# Mutating a minibinder against a DUF6504 protein

The target is a bacterial DUF6504 domain-containing protein.

Target sequence: MLKKKMQVYSEKIEVTTEGEPLRPTSFTWREQNFKIERILRSWQDWKFPAGAPHRKTWRLRRHRTYFVVEATDGRTFEIYMDRKPPEPTWILYRELGN

Starting binder, 73 residues: LLDFLRRKFGDIFSDDDLREMAALAPRLDDPAANERFREITERRKPDPMESLAFQLRFERAMIEYEDEEAARQ

Backbone model:
Amino acid sequence: MLKKKMQVYSEKIEVTTEGEPLRPTSFTWREQNFKIERILRSWQDWKFPAGAPHRKTWRLRRHRTYFVVEATDGRTFEIYMDRKPPEPTWILYRELGN
Amino acid sequence: LLDFLRRKFGDIFSDDDLREMAALAPRLDDPAANERFREITERRKPDPMESLAFQLRFERAMIEYEDEEAARQ
């Protein structure tokens, strides 16, 4: 029984958004489009990257924005936006179990 | 830092909450501290997108605070 193990992918995805702050509304993963029914959780990840300087500042923290989303088909995903220059990227980190 | 947070967010949070947020701010890379910070702030903003909006304001405020500190040299 594998009920504890989530599917971990860490794959780039294309995400559509609306509003401020950006709310993901759909994403395309492995050539399939998923419509987002609702946002269940969202947070900023402020961890320091590996090898961060001794003098740690807020600019040196990670600025990843995580979303736990429920798709219209009932599947739940953890995705994040990485706001590092030159442009933000979106990652599907994992699929969560029901 | 606390006086800065009072100016930015004192109309939203109690002084006790602001004291705890100020103590947590340097340690928000630690998962337990991050979770406690979210517990304080989500109590006021239970909608996930509203909670995120606050976290982004807090992030900008902390950068602003550090920039102001650096400029005083």

All structures and changes in binding described here are computational predictions, and none has been checked by measurement.

## Helix 4 and the loop after helix 2

Q: Is the L52E/E59L variant predicted to bind more strongly or more weakly than the starting design, the first incumbent?

A: Much more weakly, with no reliable bound structure. Binder L52 sits among target P21, S42, Q44, T65 and F67, where a charge is probably costly to bury. Leucine also cannot make binder E59's hydrogen bonds to target Q44, W46 and H63, or its salt bridge to R83. Either mutation could be responsible.

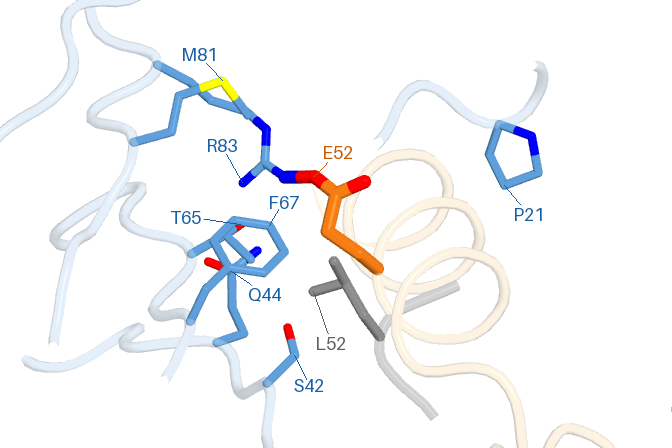
L52E near target P21, T65 and F67, with the old side chain gray, the new one orange and target residues blue. Dashes in these pictures mark polar contacts in a single prediction; some don't hold up in repeat predictions, and the text doesn't count them.

Q: Would L56M/F58R hurt the binder's predicted grip?

A: Yes, severely, and the complex cannot be modelled with confidence. In helix 4, L56 lies against target P21 and Q44, and F58 against target W58. Methionine is a mild substitution, so replacing an aromatic ring with a charge is the likelier culprit, though neither is tested alone.

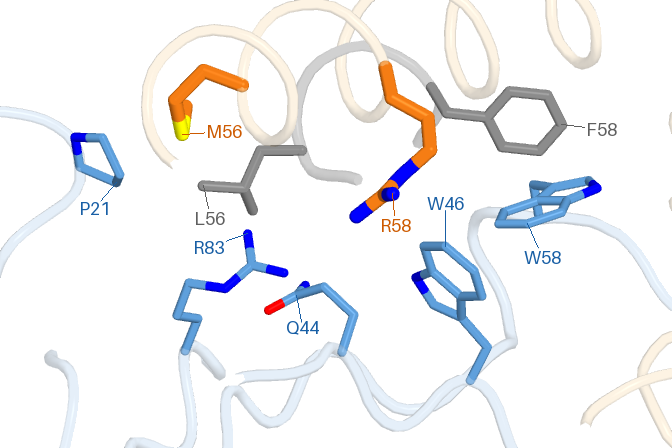
L56M/F58R laid onto the incumbent's pose, near target P21, Q44 and W58.

Q: Is L28Y/Q55K a favourable change for predicted binding?

A: No, unfavourable. Loop residue L28 touches target W46 and W58, whereas the bulkier tyrosine lies against F48, K56 and R61. In helix 4, K55 still reaches target W46 but lacks glutamine's contact with W43 and hydrogen bond to the Q44 backbone. The backbone bonds from binder A25 and P26 to target R61 also disappear, suggesting a disturbed loop.

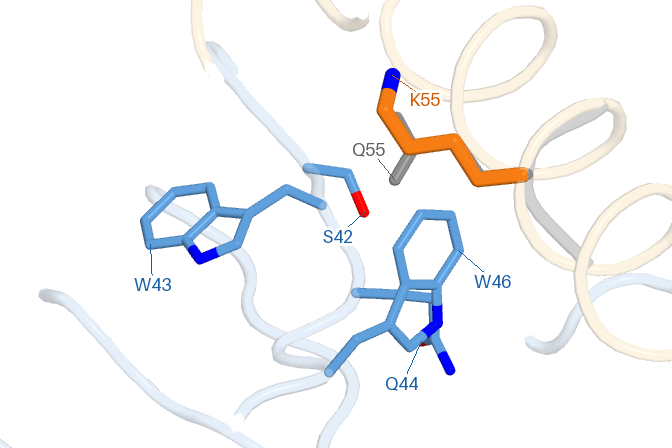
Q55K beside target W43, Q44 and W46.

## Around target Q44 and W46

Q: Should N34K/E50D leave predicted binding intact, or change it?

A: Change it for the better, making this variant the incumbent. In helix 3, N34 only grazes target Q44 and W46. The longer lysine hydrogen-bonds to the Q44 backbone and lies along W46. Binder F58 also gains contact with target W46, and E59 with target W58. Position 50 has no lasting target contact either way, so K34 is the plausible but unproven cause.

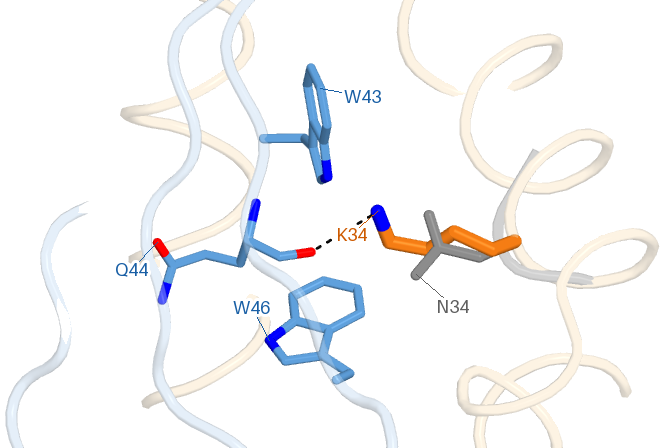
N34K beside target W43, Q44 and W46.

Q: What would you expect if E59P were applied to the incumbent?

A: Expect much weaker binding. Proline still touches target W46 and W58, but loses glutamate's hydrogen bonds to Q44 and W46 and its contact with H63. Binder A25 and P26 also release target R61. Proline lacks a backbone NH and can bend a helix, so in this sequence it may unsettle more than its own site.

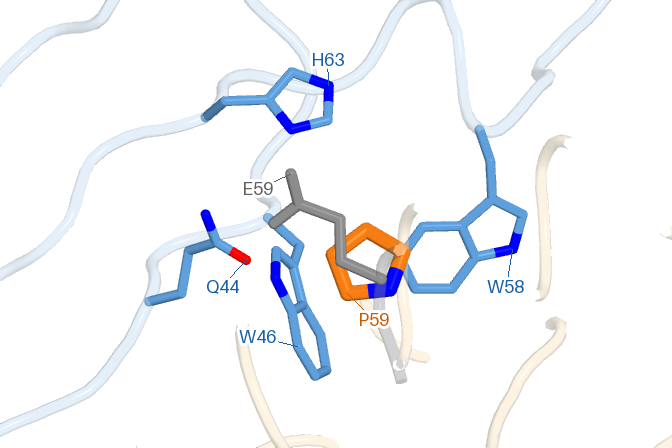
E59P among target Q44, W46, W58 and H63.

Q: Is R27Y/Q55Y/I63K predicted to be stronger or weaker than the incumbent?

A: Neither, about on par, so the incumbent stays. Loop position 27 only brushes target R61 either way. Y55 keeps contact with target Q44 and W46 but gives up W43 and the backbone hydrogen bond. K63, in helix 4, preserves isoleucine's contacts with target W58 and R59, presumably through its hydrocarbon stem, and adds H63. Gains and losses may cancel.

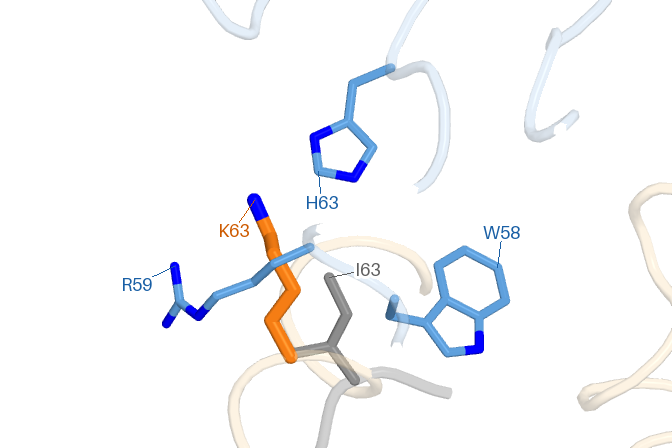
I63K beside target W58, R59 and H63.

Q: Would R38N hurt the predicted grip?

A: No, it improves it and is carried forward. R38, in helix 3, has no stable contact in the incumbent, and in the starting design it lies near the like charge of target R41. The short, neutral asparagine hydrogen-bonds to target Q44. That bond and the removal of positive charge may both help. Binder D50 also reaches target P21 and L22, while P48 leaves I39 and L40.

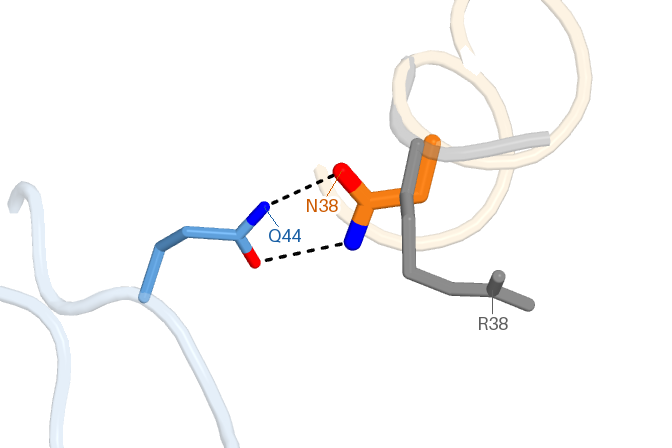
R38N and target Q44, with the old binder laid onto the new pose.

Q: Is D11S/E59P favourable for predicted binding?

A: No, strongly unfavourable, and no dependable complex emerges. D11, in helix 1, makes no steady contact with the target. E59 here hydrogen-bonds to target W46 and pairs with R83, which proline cannot do. Given the earlier result for E59P alone, proline is the main suspect.

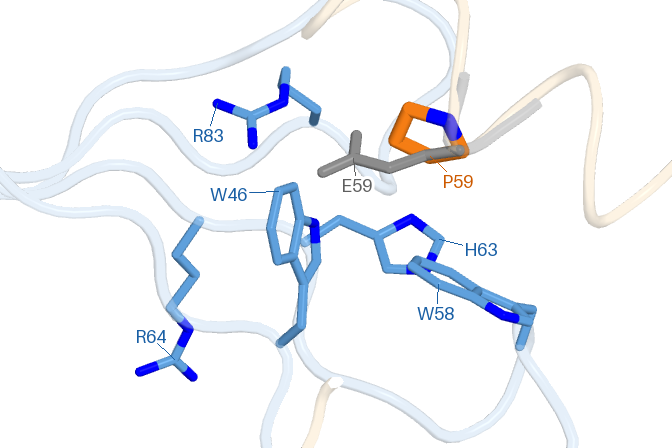
E59P laid onto the incumbent's pose, near target W46, W58, H63 and R83.

## Target W58 and the flanking surfaces

Q: Should L52F/M62A/E66Y leave predicted binding intact, or change it?

A: Change it, much for the worse, leaving the binder without a credible placement. All these positions are in helix 4. Phenylalanine may crowd L52's site against target T65, F67 and M81. Alanine probably falls short of target W58, which M62 touches, and tyrosine may not reproduce E66's hydrogen bond to the W58 backbone. Their effects cannot be separated.

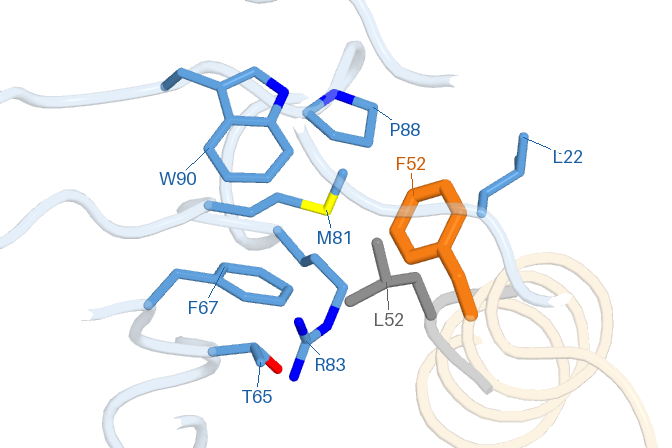
L52F laid onto the incumbent's pose, near target T65, F67 and M81.

Q: What would you expect from R27Q/M62Y?

A: Expect far weaker binding. The local contacts do not explain it: position 27 still skims target R61, and Y62 meets target W58 as methionine does. Elsewhere some contacts form, but binder A25 loses its backbone bond to target W58, D29 leaves K47 and F37 leaves W46. The larger ring may be displacing its neighbours.

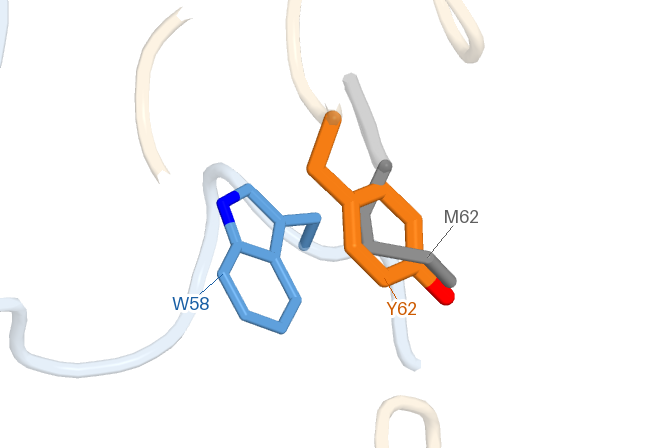
M62Y beside target W58.

Q: Is L28I/D50Q/E66H predicted to be a stronger or weaker binder?

A: Weaker, in a shifted pose. I28 retains target W46 and W58 and adds R61, but Q50 loses aspartate's contacts with target P21 and L22. H66 touches target W58 without glutamate's backbone hydrogen bond or its contact with T57. Binder N38's bond to target Q44 goes too. A new salt bridge from binder E42 to target R41 apparently does not compensate.

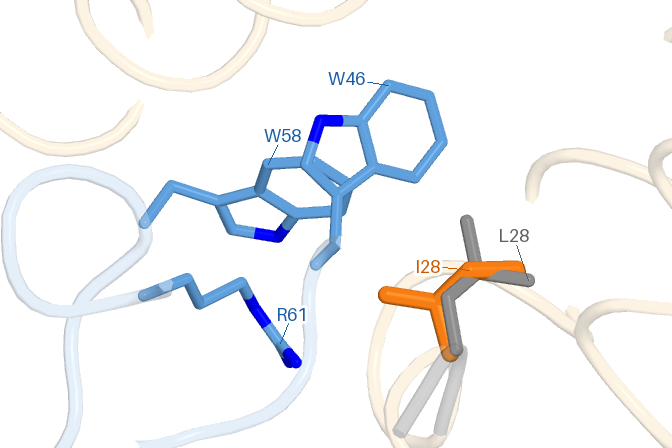
L28I near target W46, W58 and R61, with the old binder laid onto the new pose.

Q: Would K45F/R57K/E59P hurt the predicted grip?

A: No, it improves it, and this variant becomes the incumbent. Neither loop position 45 nor helix 4 position 57 steadily contacts the target, before or after. P59 gives up glutamate's polar bonds but stays against target W46, W58 and H63. The pose shifts: binder E35 and E42 form salt bridges with target R41, and N38 trades its Q44 bond for contact with target W43. Proline's effect seems to depend on the surrounding sequence, and no single mutation can be credited.

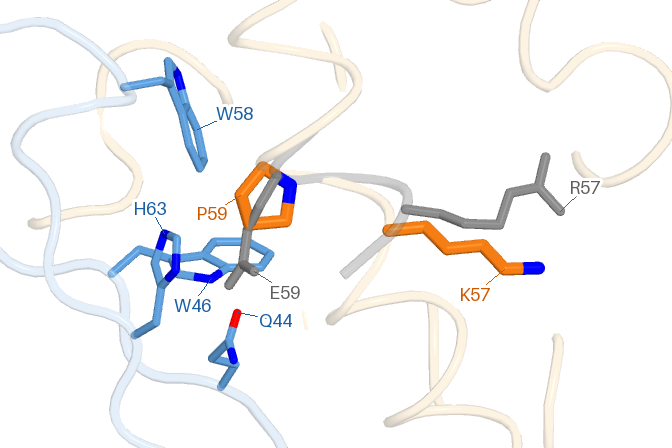
E59P and R57K near target Q44, W46, W58 and H63, with the old binder laid onto the new pose.

Q: Is P31E/E42Q/E66V favourable for predicted binding?

A: No, highly unfavourable. In helix 3, position 31 loses its faint contact with target K47, and neutral Q42 cannot keep the salt bridge to target R41. V66 touches target K56 instead of T57 and W58, forfeiting the backbone hydrogen bond. Binder P26 and D29 also lose their bonds to target R61. Several polar anchors go at once, which probably explains the drop.

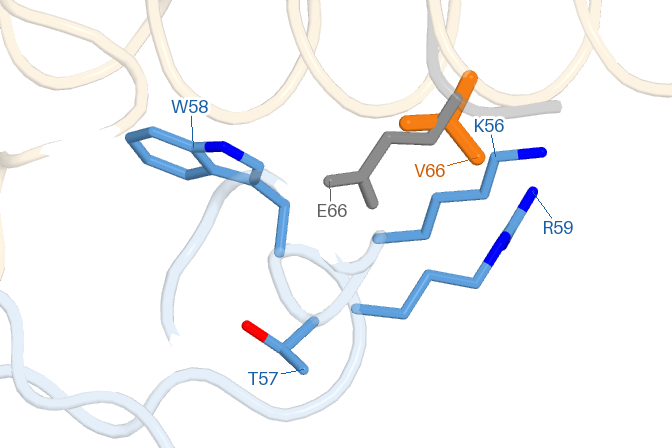
E66V near target K56, T57, W58 and R59.

## Helices 3 and 4 along the target's aromatic residues

Q: Should F37I/L52I leave predicted binding intact, or change it?

A: Change it, sharply for the worse. I37, in helix 3, still meets target W46, though without an aromatic face. I52 keeps most of leucine's neighbours but exchanges target F67 for Q44, and binder P26 loses its bond to target R61. These changes look small for such a drop. Isoleucine branches close to the backbone and may suit these helical sites less well.

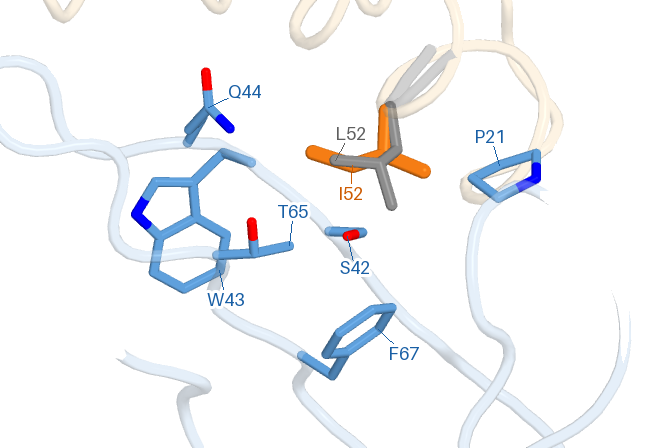
L52I among target P21, S42, W43, Q44, T65 and F67.

Q: What would you expect from D11S/K57R/P59E?

A: Expect roughly unchanged binding, so the incumbent stays. Positions 11 and 57 remain without steady target contacts. E59 hydrogen-bonds to target Q44, W46 and H63 but lacks proline's contact with W58. Since positions 57 and 59 revert at no apparent cost, K45F may underlie the earlier gain, perhaps by altering the binder's own structure. It is never tested alone.

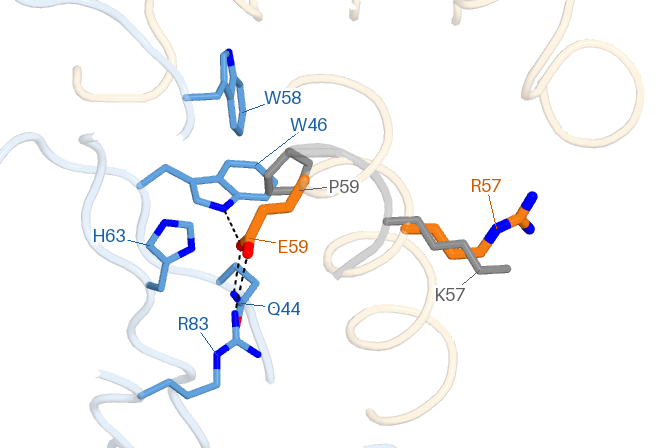
P59E and K57R near target Q44, W46, W58 and H63.

Q: Is the E66P variant predicted to be stronger or weaker than the incumbent?

A: Weaker. E66 lies against target T57 and W58 and hydrogen-bonds to the W58 backbone, while proline makes no lasting contact. Binder D67 loses its salt bridge to target R59, and P26 and D29 release R61. This single mutation shows that position 66 matters in the model, whether through the lost bond, a distorted helix or both.

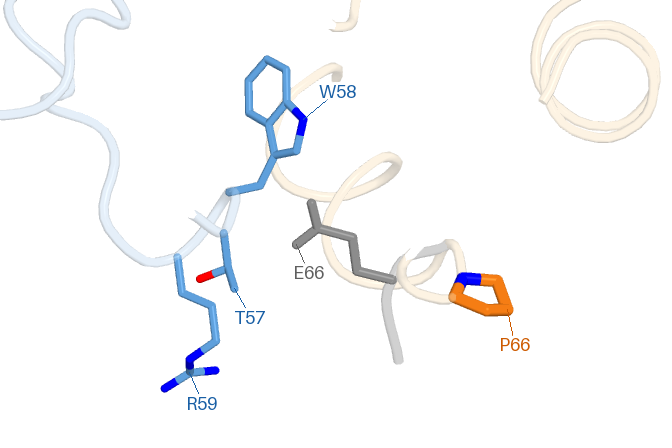
E66P near target T57, W58 and R59.

Q: Would E42G/Q55R/I63A hurt the predicted grip?

A: Yes, badly, with no trustworthy bound arrangement. Glycine removes the charge that pairs with target R41 and may loosen helix 3. Arginine may fit poorly where Q55 meets target W43, W46 and the Q44 backbone. Alanine offers less surface than I63 to target W58 and R59. Any of these could contribute.

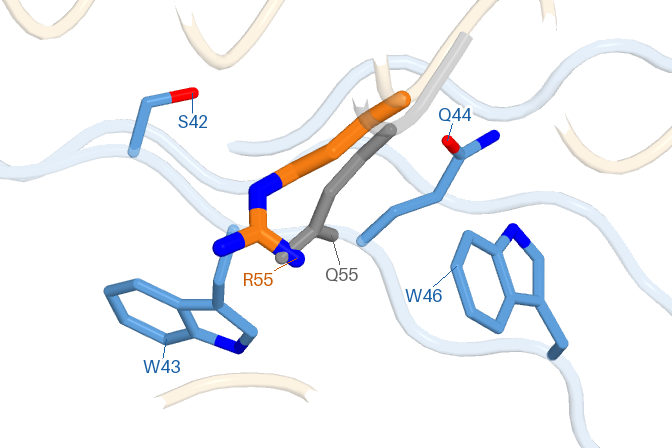
Q55R beside target S42, W43, Q44 and W46.

## What the target wants

The best design carries N34K/R38N/K45F/E50D/R57K/E59P. It is predicted to bind far better than the starting design, through a confidently modelled interface.

Final sequence: LLDFLRRKFGDIFSDDDLREMAALAPRLDDPAAKERFNEITERRFPDPMDSLAFQLKFPRAMIEYEDEEAARQ

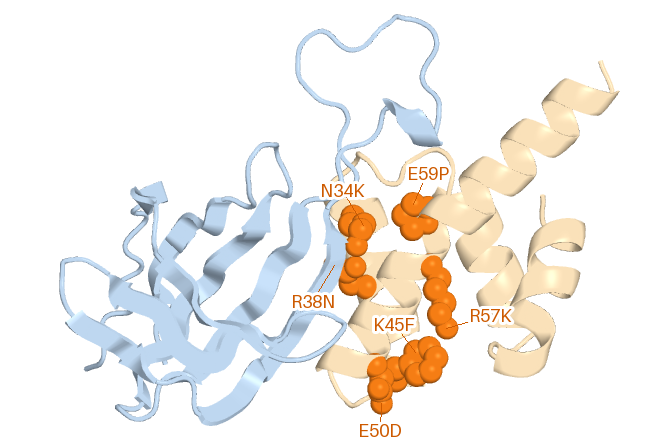
The final complex, with the target pale blue, the binder pale orange and side chains that differ from the start as orange spheres.

The predictions favour nonpolar cover for target W46 and W58, supplied by binder L28, F37, F58, M62 and I63. A second patch, around target P21, I39 and F67, receives binder P48, M49, L52 and L56. Shape appears to matter as much as greasiness: every variant replacing L52 or M62 fares far worse, although each carries other mutations.

Along target W43, Q44 and W46, the predictions favour side chains that combine close contact with hydrogen bonding. Binder K34 and Q55 both reach the Q44 backbone, and neutral asparagine outperforms arginine at position 38. At the edges, acidic binder residues meet target arginines: E35 and E42 with R41, D29 with R61, and D67 with R59. Binder E66 holds the backbone of target W58, and every variant replacing it loses ground.

Position 59 accepts glutamate or proline in the final setting, but proline is damaging in earlier ones. The predictions argue against proline at 66, a positive charge at 55, resizing the nonpolar contacts, and stripping away the acidic anchors. They also favour keeping the loop that holds target R61 in place, since it lets go in many of the weaker variants.